# A nanobody against a Campylobacterota beta-lactamase

Target beta-lactamase: MKKLNYLFIILSSASLLLYGGEMTQRSFEATLKKCEAEDNGAACAKLYYYFISSKRAYLADLQLDKQKALYYAKKACVLNDRDGCVTAGMTLYYGDQHAGIARDKESGRGLLKKACELGQDDVCTFFLNPNF

Starting nanobody, numbered sequentially along the chain: QVQLVESGGGLVQAGGSLRLSCAASGYTFSIIFMGWFRQAPGKEREGVAAMDLRRDATLYADSVKGRFTISRDKGKNTVYLQMDSLKPEDTATYYCAALLRLSPGSYKAQWGQGTQVTVSS

In silico complex, binder last:
């Protein structure tokens, strides 16, 4: 029973990996279309996760992906998506030396302030402490 | 609900060291940021050190760079602040803080109760 289940799992896993890879690519392309062609801010914010996940090595170079991740988070913020504003704001506020993203405290604070204006919580108060 | 529990504060002489811990428990949400803030009597709360947990990035206030080190314990939701070369001006109540993402577009800042650090001359 255990050996038979193991063999079945291996075959099913191989099929799921191939199908999962194709579905992941289709999901990425659909999300990209929504962001770029339909100006869907939530889709732009979701693209950030496609470009920073280590589990998507088959999609793009990880180092280039962090630059694209920031681009799409910023675009999401322009489209009034709050997650985009928080994500882009935090990325610029801290910088990312490994990804070649220089720290830009002022731009980061501006995006976090917009995130606060788009919602009802104290995100900007939390991050806009004058001594960071 | 997330709870943050600080420990490791105390009284220490100038030049000494302390290590603060902050353990997060009871959470069912994404913690995207954890860090340390401090407040001395009659002063505004200020940031000390922080970690962006999604990017593994760290940030330090200029006044503590080279003396303080923030780190995390992989596999546990715990961050540490190693404080070396302590000065009397580091005397404050130290608060752990976390930024939670509760759902798309929804965030909450969670604060610990604070731990006292006193640095004597």
């Amino acid at each position: 029973m255990k050996k038979l289940n193991y063999l079945f799992i291996i075959l099913s896993s191989a099929s799921l990996l191939l199908y999962g890879g194709e579905m992941t690519q289709r999901s990425f392309e659909a999300t990209l279309k929504k962001c770029e062609a339909e100006d869907n801010g939530a889709a732009c914010a979701k693209l950030y996760y496609y470009f920073i996940s280590s589990k998507r090595a088959y999609l793009a170079d990880l180092q280039l992906d962090k630059q694209k991740a920031l681009y799409y988070a910023k675009k999401a913020c322009v489209l009034n998506d709050r997650d985009g504003c928080v994500t882009a704001g935090m990325t610029l506020y801290y910088g990312d030396q490994h990804a070649g993203i220089a720290r830009d405290k002022e731009s980061g604070r501006g995006l976090l302030k917009k995130a606060c204006e788009l919602g009802q919580d104290d995100v900007c108060t939390f991050f806009l402490n004058p001594n960071f | 609900q997330v709870q943050l529990v600080e420990s490791g504060g105390g009284l220490v002489q100038a030049g000494g060291s302390l290590r603060l811990s902050c353990a997060a428990s009871g959470y069912t949400f994404s913690i995207i940021f954890m860090g340390w803030f401090r407040q001395a009597p009659g002063k505004e709360r200020e940031g000390v050190a922080a970690m962006d947990l999604r990017r593994d990035a760290t940030l330090y206030a200029d006044s503590v760079k080279g003396r303080f080190t923030i780190s995390r314990d992989k596999g546990k939701n715990t961050v540490y602040l190693q404080m070396d070369s302590l000065k009397p001006e580091d005397t404050a109540t130290y608060y752990c803080a976390a930024l939670l993402r509760l759902s798309p577009g929804s965030y909450k800042a969670q604060w610990g109760q604070g731990t006292q650090v006193t640095v004597s001359s």

All structures and binding effects described here are computed predictions, not measurements.

## CDR3 and its surroundings

Step 1 combines p.Asp52Ala in CDR2 with p.Arg101Gly and p.Tyr107Asp in CDR3. Predicted affinity falls sharply. In the baseline, Asp52 only grazes the target, Arg101 forms a salt bridge with target Asp83, and Tyr107 hydrogen-bonds to that aspartate while resting on target Val86 and Val123. The variant finds no reliable pose, plausibly because it loses both side chains that engage Asp83.

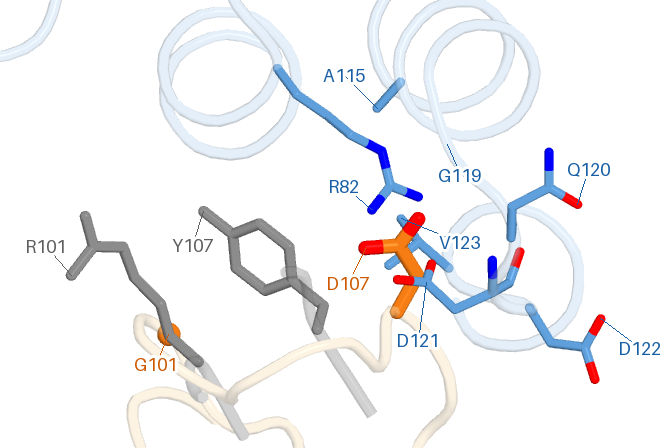
p.Tyr107Asp and p.Arg101Gly, overlaid on the earlier pose near target Arg82, Asp121 and Val123, with old side chains gray, new ones orange and target residues blue. Only one of the repeated predictions is pictured each time, with dashes for its possible hydrogen bonds; the description keeps to bonds found in a majority of the models.

Step 2 makes p.Ser106Asn in CDR3, and predicted affinity is essentially unchanged. Serine only brushes target Arg82 and Asp121, and asparagine makes no lasting contact, so little seems to be at stake. The baseline keeps serine.

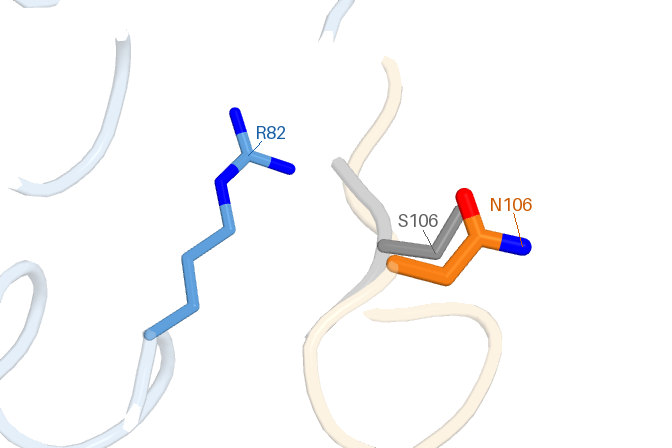
p.Ser106Asn beside target Arg82.

## CDR2 and the target's tyrosines

Step 3 brings p.Ala50Tyr and p.Leu59Glu to CDR2 and p.Pro104Asn to CDR3. The variant is predicted to bind more weakly. Tyr50 hydrogen-bonds to target Tyr93, and Glu59 trades leucine's packing on target Tyr93, Tyr94 and Arg103 for a salt bridge with target Lys105. Position 104 stays peripheral. The pose shifts and binder Arg55 loses its salt bridge with target Asp96, so the new polar bonds may not repay what they displace.

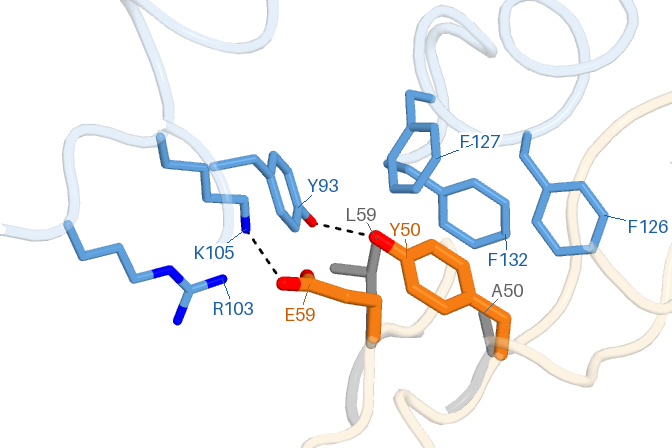
p.Leu59Glu and p.Ala50Tyr near target Tyr93, Lys105 and Phe132, with the old binder overlaid on the new pose.

Step 4, p.Asp52Met in CDR2, leaves predicted affinity about level. Methionine settles against target Met90 and Tyr94, but binder Arg54 loses its hydrogen bond to target Tyr49. Gains and losses may cancel, and aspartate stays.

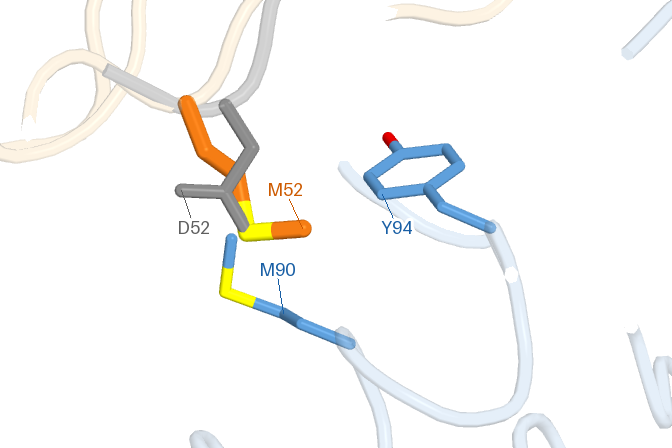
p.Asp52Met with target Met90 and Tyr94.

With p.Arg54Ile in CDR2, step 5 is predicted to bind more tightly. Arginine hydrogen-bonds to target Tyr49 and Thr87, whereas isoleucine lies against the helical Tyr48 and Tyr49. A compact hydrocarbon probably suits these rings better than a flexible, charged chain that is costly to strip of water. This variant becomes the baseline.

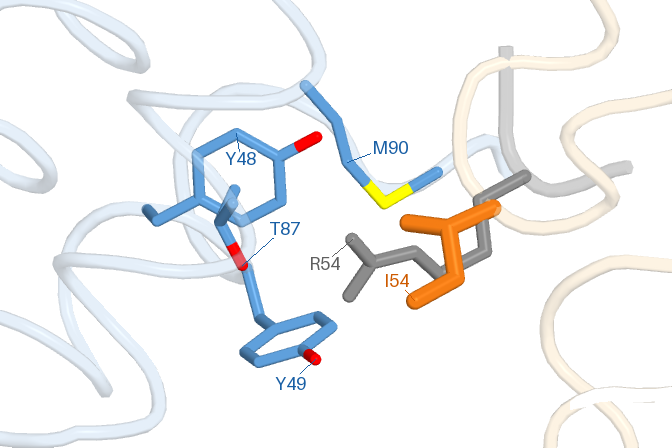
p.Arg54Ile among target Tyr48, Tyr49, Thr87 and Met90.

## The loops along the target's helices

Step 6 joins p.Phe33Tyr in CDR1, p.Leu59Gly in CDR2 and p.Pro104Ile in CDR3. Predicted affinity falls steeply. Tyr33 keeps phenylalanine's contacts with target Met90, Tyr94 and Phe127 but loses Phe126. Gly59 has no side chain to cover target Tyr94 and Phe132, and Ile104 remains marginal. Lost nonpolar packing is a likely cause, though no replacement is isolated.

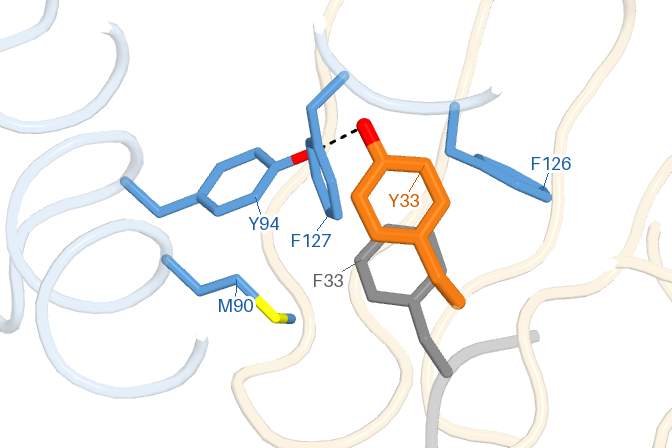
p.Phe33Tyr with target Met90, Tyr94, Phe126 and Phe127.

In step 7, p.Ala50Leu in CDR2 accompanies p.Ala98Val and p.Tyr107Asn in CDR3, and predicted binding is much weaker. Leu50 adds contacts with target Phe126 and Phe127, while position 98 still only skims Phe126. Asn107 preserves the hydrogen bond to target Asp83 but leaves Val86 and Val123 for Gln120. This suggests that the tyrosine ring supplies something a hydrogen bond cannot.

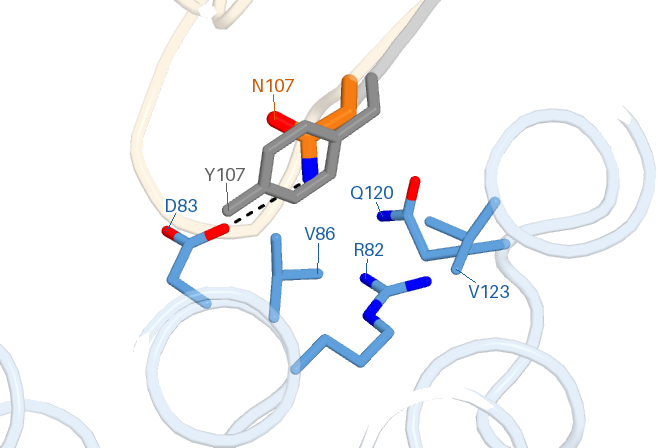
p.Tyr107Asn near target Asp83, Val86, Gln120 and Val123.

Step 8 introduces p.Asp52Trp in CDR2 with p.Gly105Phe and p.Ala109Val in CDR3. The result is a large fall in predicted affinity. Baseline Gly105 makes backbone hydrogen bonds with target Arg82 and Asp83, and Ala109 sits against target Asp122 and Phe126. No dependable pose emerges, perhaps because the new rings crowd the interface.

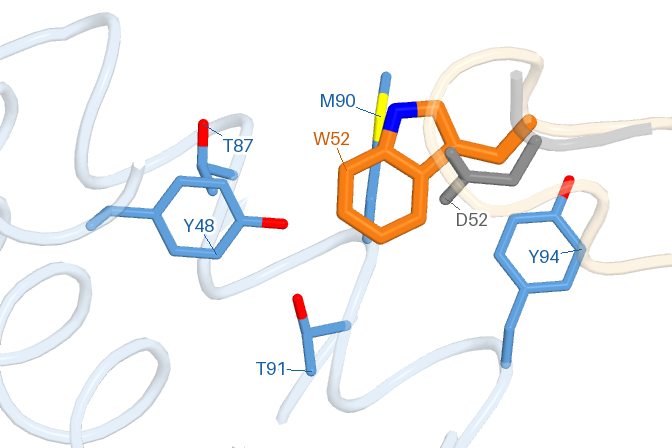
p.Asp52Trp near target Thr87, Met90 and Tyr94.

Step 9 takes p.Phe33Tyr in CDR1 with p.Gly105Tyr and p.Tyr107Thr in CDR3, and is predicted to bind far more weakly. Its placement is too uncertain to assign contacts. Bulk at 105 could disrupt glycine's close backbone approach, and threonine is probably too short to span target Asp83, Val86 and Val123.

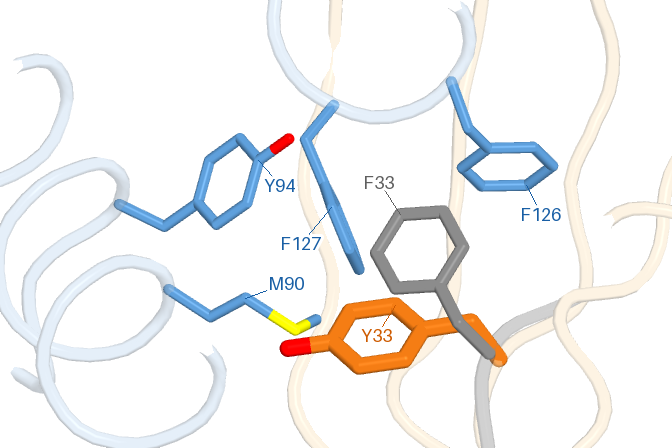
p.Phe33Tyr overlaid on the earlier pose, among target Met90, Tyr94, Phe126 and Phe127.

For step 10, p.Asp52Tyr in CDR2 comes with p.Gly105Arg and p.Tyr107Ser in CDR3. Predicted affinity falls far below the baseline, and the pose is unresolved. Arginine might seem a good partner for target Asp83, but it brings bulk and like charge close to target Arg82. Serine, meanwhile, offers a hydroxyl without tyrosine's packing surface.

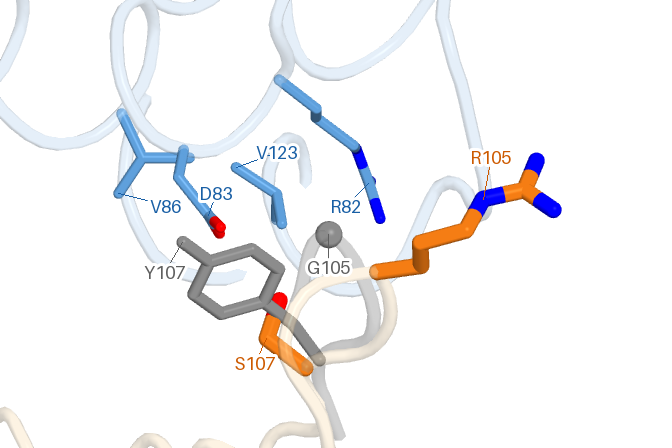
p.Tyr107Ser and p.Gly105Arg overlaid on the earlier pose, near target Arg82, Asp83, Val86 and Val123.

## Around target Tyr94 and Phe126

Step 11 makes p.Ala50Ile alone in CDR2, and predicted affinity falls. Isoleucine keeps alanine's contact with target Phe132 and adds Tyr94, yet binder Ile54 slips off target Tyr48 and binder Arg55 off target Thr91. A larger residue may disturb how the loop sits, which also fits the tyrosine and leucine variants.

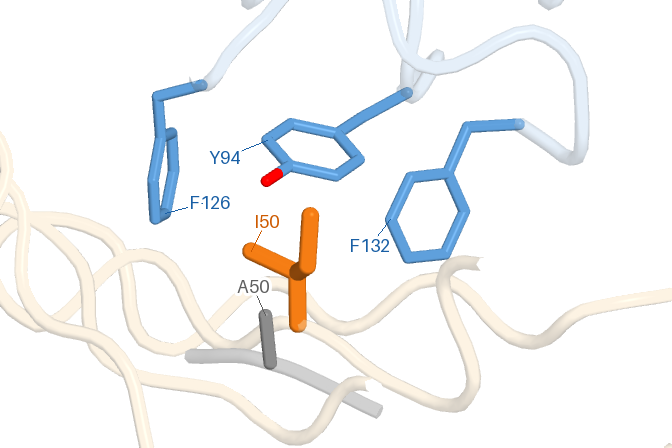
p.Ala50Ile with target Tyr94, Phe126 and Phe132.

Step 12 groups p.Phe33Leu in CDR1, p.Asp52Gly in CDR2 and p.Tyr107Asp in CDR3. Binding is predicted to be much weaker, with no trustworthy pose. Position 33 stays nonpolar and Asp52 makes little contact to begin with. Asp107 is the likelier problem, since it removes the ring over the target's valines and puts negative charge near target Asp83.

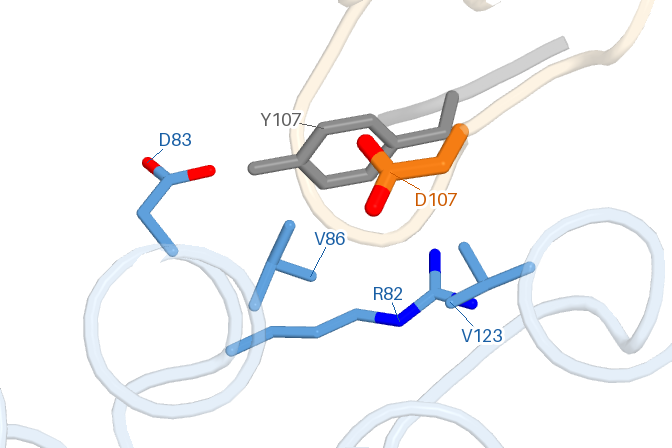
p.Tyr107Asp overlaid on the earlier pose, near target Asp83, Val86 and Val123.

Step 13 applies p.Phe33Gly in CDR1, p.Leu59Phe in CDR2 and p.Lys108Glu in CDR3. Predicted affinity falls. Gly33 gives up phenylalanine's hydrophobic contacts, Phe59 keeps target Tyr94 but loses Phe132, and Glu108 drops lysine's faint contact with target Asp122. The packing may simply go unreplaced, but the individual effects cannot be separated.

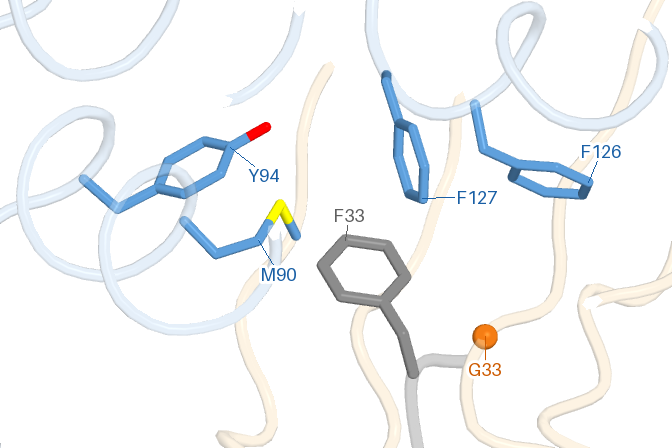
p.Phe33Gly with target Met90, Tyr94, Phe126 and Phe127.

Step 14, p.Arg55Lys in CDR2, is predicted to bind more weakly. Arginine lies against target Thr91, hydrogen-bonds to the Gly95 backbone and forms a salt bridge with Asp96. Lysine only grazes this area, and binder Ile54 loses target Tyr48. In this pose, charge alone apparently cannot replace arginine's broad hydrogen-bonding tip.

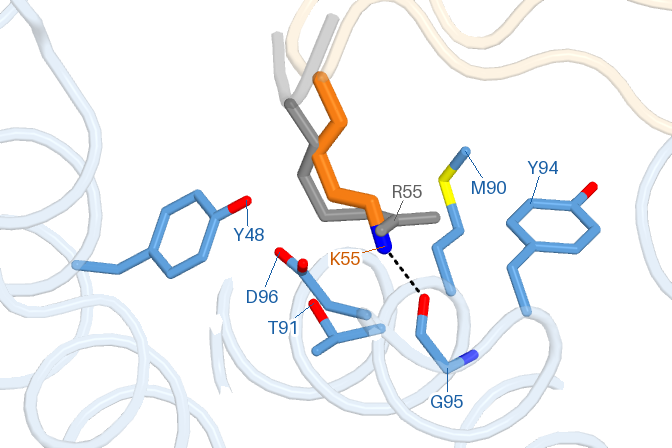
p.Arg55Lys near target Thr91, Gly95 and Asp96.

Step 15 combines p.Ile32Val and p.Phe33Asn in CDR1 with p.Ala57Glu in CDR2. Predicted affinity rises. Val32 just reaches target Tyr94, Asn33 retains only target Phe126, and Glu57 forms a salt bridge with target Arg103 where alanine had no stable contact. The pose shifts: binder Asp52 hydrogen-bonds to target Tyr94, and framework Phe37 moves from target Phe132 to Thr125. The salt bridge and new seating may outweigh the lost ring. All three replacements enter the baseline.

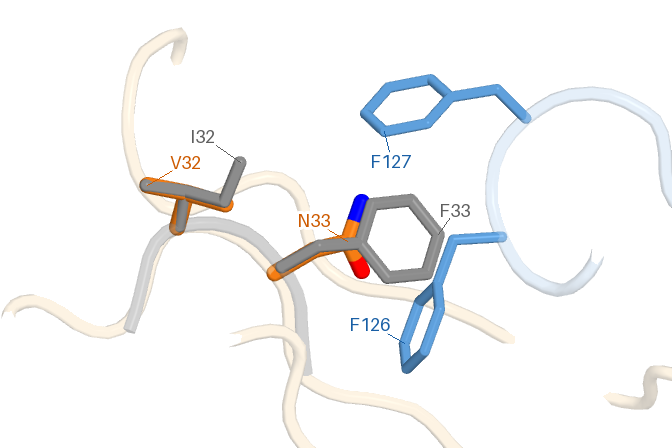
p.Phe33Asn and p.Ile32Val near target Phe126 and Phe127, with the old binder overlaid on the new pose.

Step 16 adds p.Arg55Leu in CDR2 with p.Gly105Ala and p.Ala109Val in CDR3, and the variant is predicted to bind more tightly. In the shifted baseline, Arg55 lies near the like charge of target Arg103. Leucine packs against that residue and Tyr94, probably relieving repulsion. Ala105 exchanges a backbone hydrogen bond with target Thr87 for contact with Asp83. Val109 keeps its backbone bond to target Asp122 and extends to Thr125 and Phe126. The three share the credit and are carried forward.

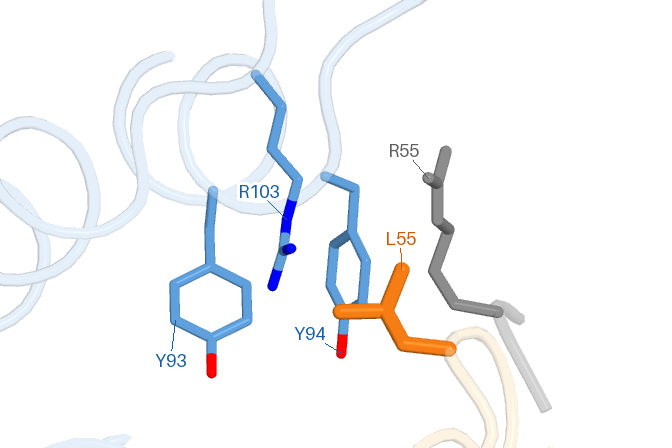
p.Arg55Leu with target Tyr93, Tyr94 and Arg103.

## What the target wants

The step 16 design is the best overall, predicted to bind far more tightly than the start and with a confidently modelled interface.

Its sequence: QVQLVESGGGLVQAGGSLRLSCAASGYTFSIVNMGWFRQAPGKEREGVAAMDLILDETLYADSVKGRFTISRDKGKNTVYLQMDSLKPEDTATYYCAALLRLSPASYKVQWGQGTQVTVSS

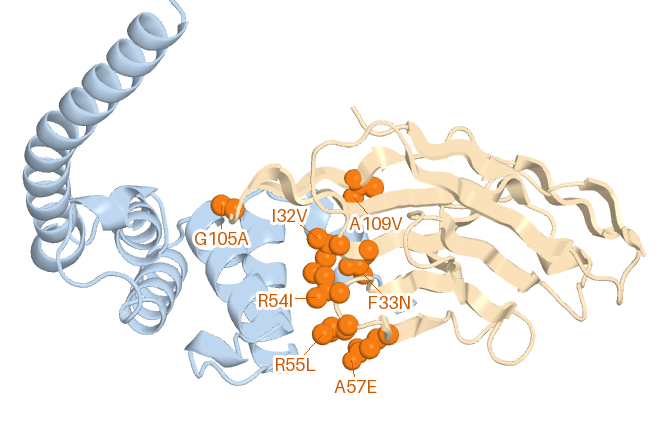
The final complex, with the target pale blue, the binder pale orange and side chains that differ from the start as orange spheres.

The predictions favor nonpolar cover for the target's aromatic residues. Binder Val32, Ile54 and Leu55 gather on target Tyr94, which also hydrogen-bonds to binder Asp52. Binder Phe37, Ala50, Leu99 and Val109 surround target Phe126, and binder Leu59 meets target Phe132. Only Ile54 shows a predicted gain in isolation.

In CDR3, the predictions favor tyrosine at 107, finally resting on target Val86, Met90 and Val123. Every variant lacking it has far lower predicted affinity, though each carries other replacements. Positions 50 and 105 appear to need small side chains, while 33 need not be aromatic in the shifted pose.

Preferred charges depend on that pose. An acid at 57 suits the target's basic patch, ending up paired with Lys105, whereas positive charge at 55 looks unfavorable once it faces target Arg103. The predictions argue against bulk at 50 or 105, short polar residues at 107, and giving up leucine at 59.